# Nanobody mutations at a helical face of a 23S rRNA methyltransferase

The surface this nanobody covered was a largely hydrophobic helical face, bordered by loops, on a 23S rRNA methyltransferase from Bdellovibrionales (the sequence may represent just one domain). All structures and binding effects described here were computed, and none was measured.

Target sequence: MIEISSKTNDHFRRWSDLSSARGIKKHSEFILMGEKLIEEFLENPNFRIKGEIVHEDLKSVTMTAPKLKGQRIPVFKLPKALFNEIDVVGTHYNLLVLEPKEIAPLTTAKAEGLEVISPLGDPSNLGALARSSLAFGASKMILTEESCSPYHPKAIKASAGALLKLPLFKIGKFADFVSNNDQIYALDMKGESVANFKWPKNVRIALGEEGPGFSGIKNLQRLSVATQSVESLNATVAGSIALYSYSCQHR

Starting nanobody: EVQLVESGGGLVKPGGSLRLSCAASGFTFRILLMAWFRQAPGKEREFVSAIFTDEFTIYADSVKGRFTISRDNAKNSLYLQMNSLRAEDTAVYYCAAFYFKKKGSLKIYWGQGTLVTVSS

A model of the two together, with the target as the first chain:
């Protein structure tokens, strides 16, 4: 067990930087936060573990994890004050430092199953979309330049871990991708109702945030989850209804 | 015909808990999901939580970790367990059932609402 008691320690400084896409990319590390997420991860570890962070009232969970027998994972102990600065989700539970996987560029011209494009800058929104995508059978998630890091702690938490399970790919700016590709569907305030839509088996759908959304972008087939009873649905609900509609047609 | 009847509202102190129930009857269509919405005085009705028929759940950010939605398909009932209540949770809570009409619009059936008041 390695004790760290100063904000000037190189490990602490590095971990403090992991709440941003820049920091995660710079250090090739991210932090998994949350008791349930960590328990599920330890049952099927699919990322390299670089360390475990505890405070004085916590016991290591990696030392007793059956799937990690024989591995030497460094355990770092922080005072609660320093620990709380790293614990940006506020879980008050052990933290795991993991190595991110390289996110490959998307190279396929055609969709393979349900592919979800997520130009979402807000970590909570990206996470929620990833959770729905995994639940309803997406084959991959496609990140854009506009997307926050999929390894942002709040995104992973909001995704209930789906961002650690879905195959992830990247493209450049969303508008540029749409301009150079055919038959991308987008969820929008206006468009063909999802209820009447016959989903292609292989399809790319873009799910964006509220506001201007995808206005002004040409070469999109627009789908809607419009109602007569509620002026607008929360974007997460609308996105989940659309993805569920796909899953009902292609189970 | 179609009816949604909420119950379980009341007065509770901050930090307290309430469990809301919604009994659904009269449905002849496949329900896509059931949900809770709320409307505070002078505000628009806002989403709280939803549960799909396959029990996938969604929560508004403001209630995550404090509220738990569930359903009992045998009783045709929807529940909302509300813990760690705050003054800003004061609202009329509405049960809603969502289904797709044959002509492709999403229809929402609403209950009458149950009042939750959180105050000292």

Numbering is sequential along each chain rather than by an antibody scheme, and every target residue mentioned lies above 130, beyond the binder's length.

At the start, binder Phe52 in CDR2 lay against target Phe136, Ser240, Ile241 and Tyr244, while binder Phe56 covered Arg131, Ser132, Ala135 and Phe136. CDR1 also met the helical face, and CDR3 reached the neighboring loops. This design was the first reference, meaning the best so far, from which each mutant was made and against which it was judged.

## 1. F52Y+F56W

The F52Y+F56W mutant was predicted to bind the target far less avidly than the reference and was dropped. Both CDR2 phenylalanines had rested on the target helices, and the mutant could not be placed reliably. The added hydroxyl or the larger indole may have fitted poorly around target Phe136, but their effects were not separated.

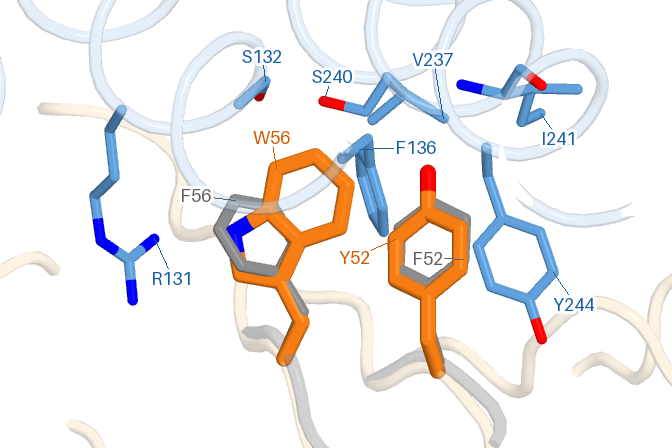
F52Y and F56W on the earlier pose, with old side chains gray, new ones orange, and target residues, including Phe136 and Tyr244, blue. Dashes in these pictures mark polar contacts in a single prediction; only those that persist from model to model count as bonds in the text.

## 2. I58E+S105Q+L106F+I108L

Taken as a set, I58E+S105Q+L106F+I108L appeared to favor binding in the predictions, and it became the reference. In CDR2, Glu58 hydrogen-bonded to target Ser240, which isoleucine had only grazed. In CDR3, Gln105 settled against target Asn196, and Leu108 kept Thr227 but gave up Val230. Whereas Leu106 had touched target Thr227, Phe106 lay on Val194 and Ala195 and made a main-chain hydrogen bond with the latter.

The whole pose shifted, bringing binder Phe37 and Arg45 onto target Leu233 and Ser229, releasing binder Leu32, and moving binder Leu33 from Ile241 to Tyr244. Better anchoring on the target loop plausibly helped, though no single mutation could be credited.

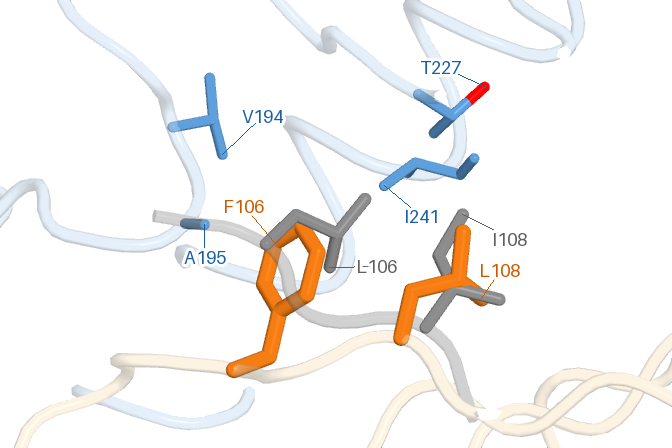
L106F and I108L near target Val194, Ala195 and Thr227, with the old binder overlaid on the new pose.

## 3. I31F+L33W+F98E+Q105M

Against the reference, I31F+L33W+F98E+Q105M lost heavily on predicted affinity and was discarded. No dependable binding geometry emerged. In the reference, CDR1 Leu33 had leaned on target Tyr244, with Ile31 just brushing it, while CDR3 Phe98 covered Ile241 and Gln105 met Asn196. A carboxylate beside hydrophobic Ile241 and crowding around Tyr244 were both plausible causes.

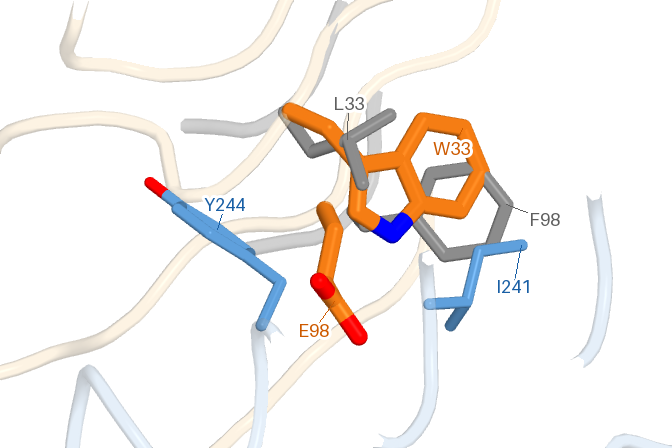
F98E and L33W on the earlier pose, beside target Ile241 and Tyr244.

## 4. E58M+Q105R

The E58M+Q105R mutant probably bound better, going by the predictions, and became the reference. Met58 traded glutamate's hydrogen bond to target Ser240 for packing against Val237 and Ser240. Arg105 still lay against target Asn196 and added a hydrogen bond to its backbone. In the framework, Trp110 replaced Arg45 against target Ser229.

A flexible nonpolar side chain may have suited Val237 better than a charge that is costly to strip of water, although the gain could equally have come from Arg105.

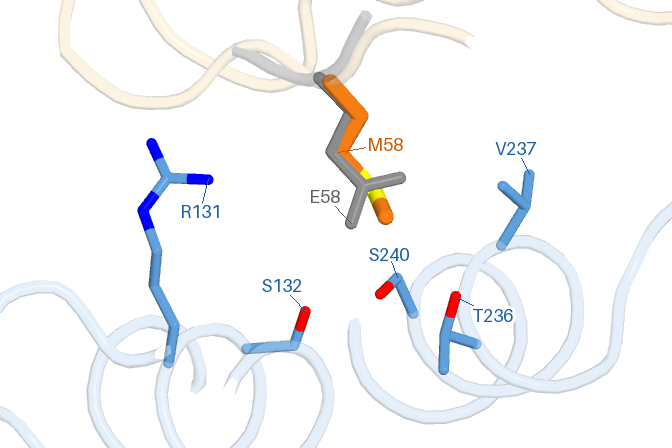
E58M with target Thr236, Val237 and Ser240.

## 5. K103S

With the reference as the baseline, K103S raised computed affinity and was carried forward. Lys103 in CDR3 had only skimmed target Gln249, and Ser103 had no persistent partner, so the contacts did not explain the gain. Removing a long, charged side chain that contributed little may have lowered the cost of seating the loop.

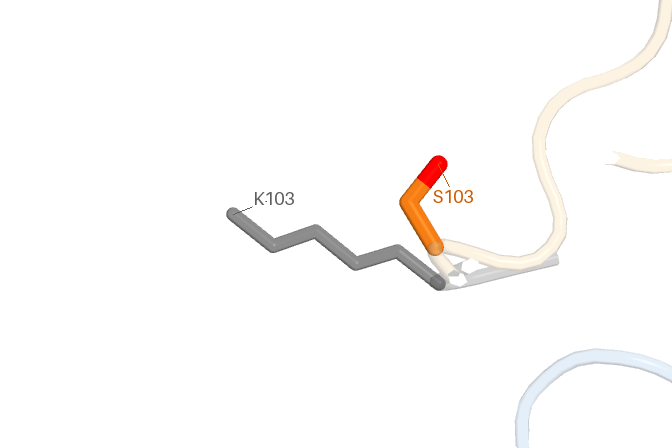
K103S, with no target residue near enough to draw.

## 6. I31S+F100W+R105H+F106V

The I31S+F100W+R105H+F106V mutant was expected to bind much less avidly than the reference and was not kept. In CDR3, Trp100 retained phenylalanine's contacts with target Tyr244, Ser245 and Cys248, adding Ile241 and a hydrogen bond to Ser245. However, Val106 lost target Val194 and the main-chain bond to Ala195, and His105 left Asn196. Binder Gly104 lost its backbone bond to Gln249, and Ser31 no longer reached Tyr244. A looser hold on the target loop may have outweighed whatever tryptophan added.

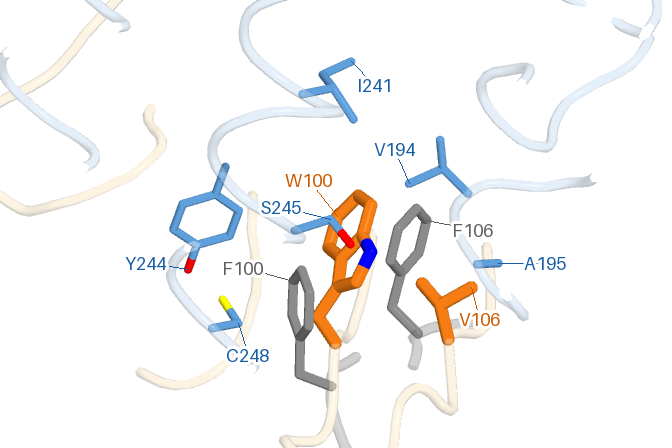
F100W and F106V with target Val194, Ala195, Tyr244 and Ser245.

## 7. F56I+T57E+M58N+G104L

Taken together, F56I+T57E+M58N+G104L appeared to strongly disfavor modelled binding, so the reference stood. The mutant had no trustworthy docked arrangement. It removed the ring over target Ala135 and Phe136, put a polar amide where methionine had met Val237, and altered two binder residues whose backbones had bonded to target Arg131 and Gln249. Lost hydrophobic packing or a distorted loop could have been responsible, since glycine allows backbone angles that leucine resists.

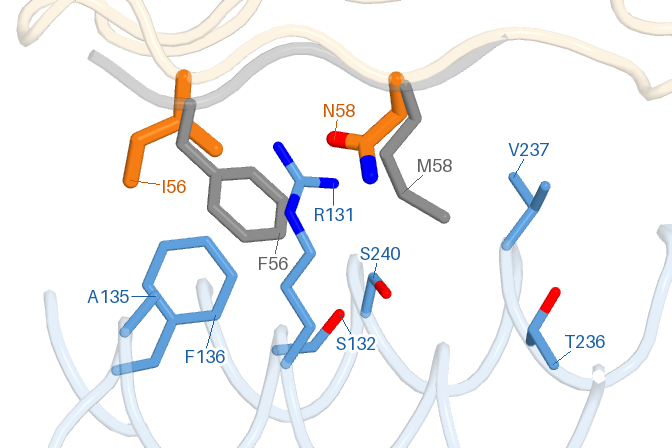
F56I and M58N on the earlier pose, near target Arg131, Phe136 and Val237.

## 8. L33D+F56E+F98Y+G104L

Against the reference, L33D+F56E+F98Y+G104L lost by a wide margin on computed affinity and was set aside. Its position on the target was uncertain. Acids replaced binder Leu33, which had covered Ile241 and Tyr244, and Phe56, which had covered the patch around Phe136. Charge probably suited those nonpolar surfaces poorly, even with target Arg131 nearby. The new hydroxyl at binder position 98 and the loss of Gly104 may also have contributed.

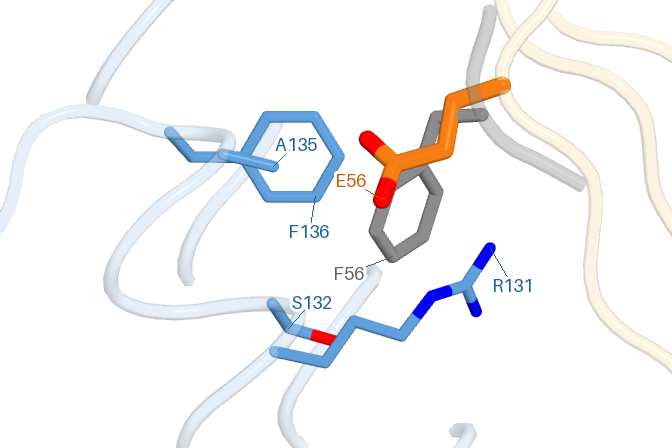
F56E on the earlier pose, with target Arg131, Ser132, Ala135 and Phe136.

## 9. Y99T

The Y99T mutant probably bound far worse, as modelled, and was dropped. Neither side chain at this CDR3 position held a lasting contact with the target. Elsewhere, binder Leu33 lost Tyr244 and Phe52 lost Ile241, while Arg105 picked up target Ala195. Tyr99 may therefore have supported the shape of the binding loops from within the nanobody.

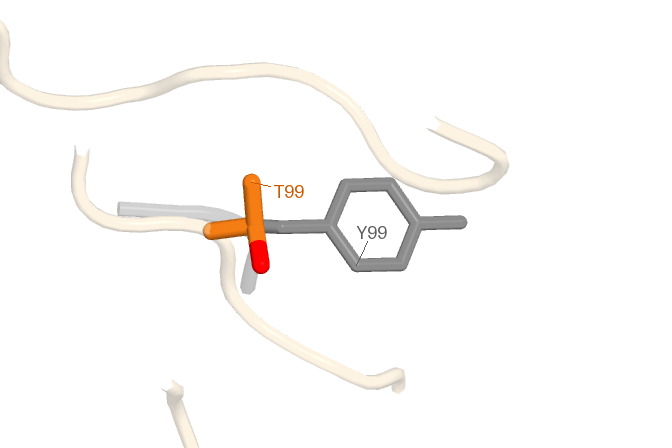
Y99T, with no target residue within drawing range.

## 10. D54N

With the reference as the baseline, D54N sharply lowered predicted affinity and was rejected. Asp54 in CDR2 had no regular target partner, whereas Asn54 lightly brushed Ala135 and Phe136. Binder Phe52 also lost its contact with Ile241. Because the two side chains are nearly the same size, the charge or hydrogen-bonding pattern of aspartate probably mattered, perhaps in organizing CDR2.

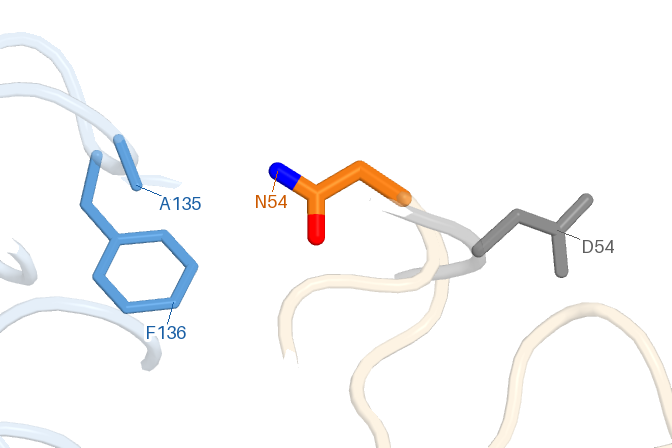
D54N near target Ala135 and Phe136, with the old binder overlaid on the new pose.

## 11. F56D+F100T+R105G+F106W

The F56D+F100T+R105G+F106W mutant was predicted to bind far less avidly than the reference and went no further. No convincing complex was obtained. The binder gave up the rings that had covered target Phe136 and Cys248, along with the side chain against Asn196, and carried a bulkier ring where Phe106 had met Val194. Losing aromatic packing in CDR2 and CDR3 at once was a likely cause, but not an isolated one.

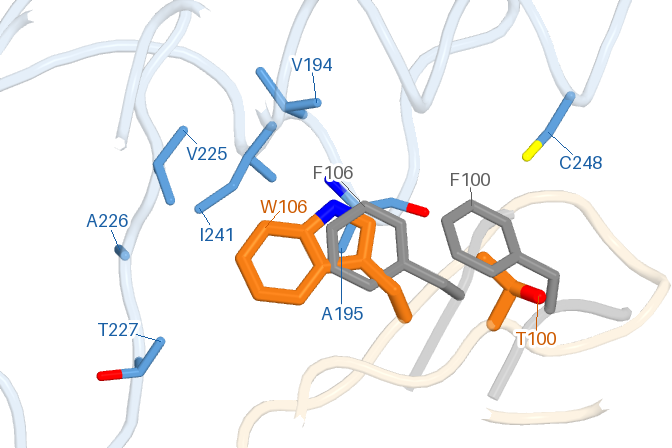
F106W and F100T with target Val194, Ala195, Ile241 and Cys248.

## 12. F98L

Taken on its own, F98L appeared to greatly disfavor computed binding and was not retained. Leu98 in CDR3 still touched target Ile241, as phenylalanine had. Binder Met58 even gained Thr236, and Trp110 formed a hydrogen bond to target Ser229. These contacts did not account for the loss. The broad, flat ring may have filled space or braced CDR3 in a way that leucine could not.

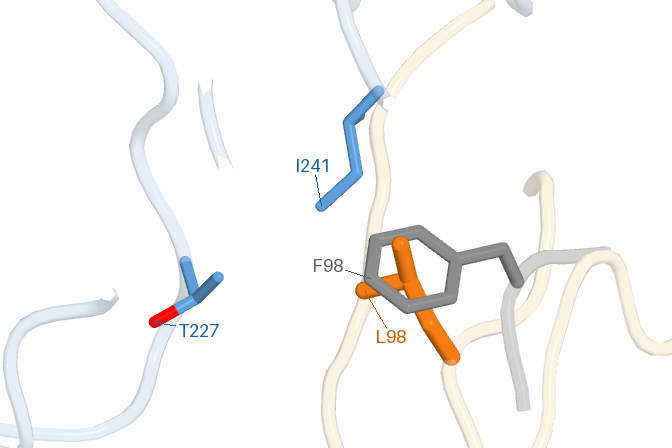
F98L beside target Thr227 and Ile241.

## 13. F52Y+T53D+S103T+L108F

Against the reference, F52Y+T53D+S103T+L108F lost badly on expected affinity and was discarded. Its binding mode remained unresolved. Binder Phe52 had nestled among target Phe136, Ser240, Ile241 and Tyr244, Thr53 had grazed Tyr244, Leu108 had met Thr227, and Ser103 had been free. Both mutants containing F52Y fared poorly, suggesting that a hydroxyl was unwelcome there, though neither tested it alone.

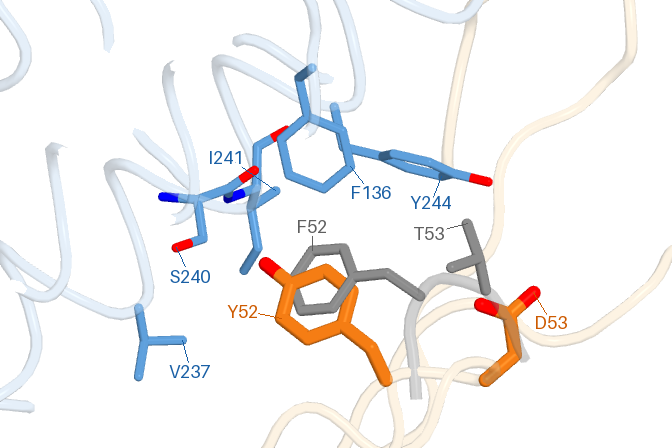
F52Y and T53D with target Phe136, Ser240, Ile241 and Tyr244.

## 14. T53L

The T53L mutant probably bound much worse, according to the predictions, and the reference stayed. Leu53 lost threonine's faint contact with target Tyr244. Binder Leu33 also left Tyr244, and Thr57 lost its backbone bond to target Arg131. In CDR3, the backbone bond to Gln249 passed from Gly104 to Ser103, Gly104 bonded to Ser245 instead, and Arg105 gained Ala195. Such scattered changes suggested that the small, polar threonine helped set how the binder sat.

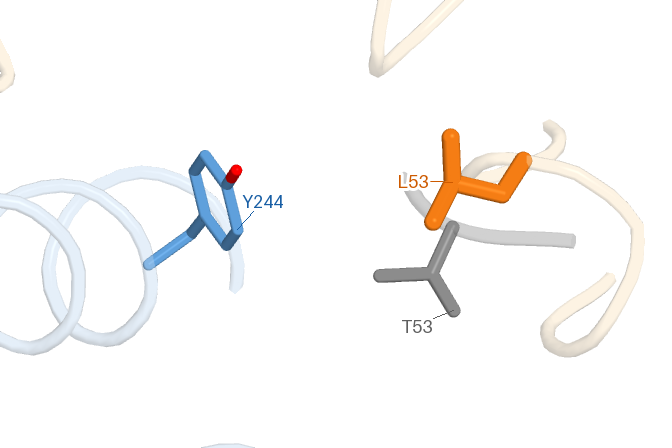
T53L beside target Tyr244.

## 15. I31P+R105E+F106Y+K107Q

With the reference as the baseline, I31P+R105E+F106Y+K107Q left predicted affinity about level and was not adopted. Tyr106 preserved the packing against target Val194 and Ala195 and the main-chain bond, and Glu105 still lay against Asn196 despite the charge reversal. Pro31 remained marginal, near target Tyr244 and Arg251, and binder position 107 stayed out of contact. This edge seemed tolerant with the ring and backbone pairing intact, although opposing effects could have cancelled.

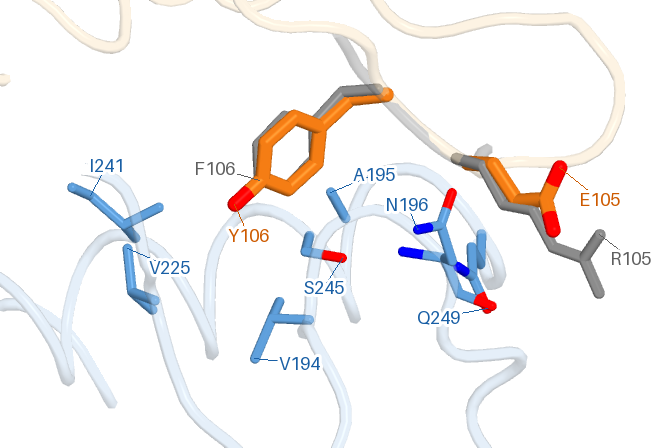
F106Y and R105E with target Val194, Ala195 and Asn196.

## The final design and what the target wants

The best design was mutant 5, which carried I58M+K103S+S105R+L106F+I108L relative to the start. It was predicted to bind far better than the starting nanobody, and its interface was modelled with confidence.

Final sequence: EVQLVESGGGLVKPGGSLRLSCAASGFTFRILLMAWFRQAPGKEREFVSAIFTDEFTMYADSVKGRFTISRDNAKNSLYLQMNSLRAEDTAVYYCAAFYFKKSGRFKLYWGQGTLVTVSS

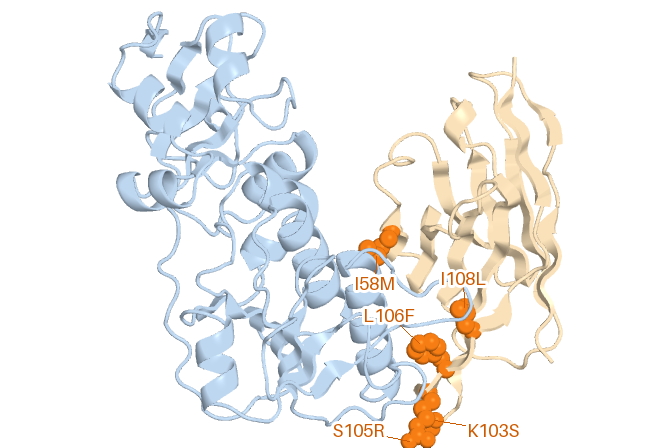
The whole final complex, with the target pale blue, the binder pale orange, and side chains that differ from the start as orange spheres.

On the helical face, the predictions favored nonpolar and especially aromatic side chains: binder Phe52 and Phe56 around target Phe136, Phe98 on Ile241, and Phe100 along Tyr244, Ser245 and Cys248. Binder Leu33 on Ile241 and Tyr244, and Met58 on Val237, completed the cover.

At the target loops, they favored phenylalanine, or possibly tyrosine, at binder position 106, with its backbone paired to Ala195, alongside Leu108 on Thr227. Serine was preferred to lysine at 103, while 105 seemed to accept a long side chain of either charge.

The predictions argued against leucine at 98 and against combinations that put acids on the hydrophobic face or enlarged the CDR2 rings. They also favored keeping binder Thr53, Asp54 and Tyr99, where single mutations were very costly even though those residues made little or no contact with the target.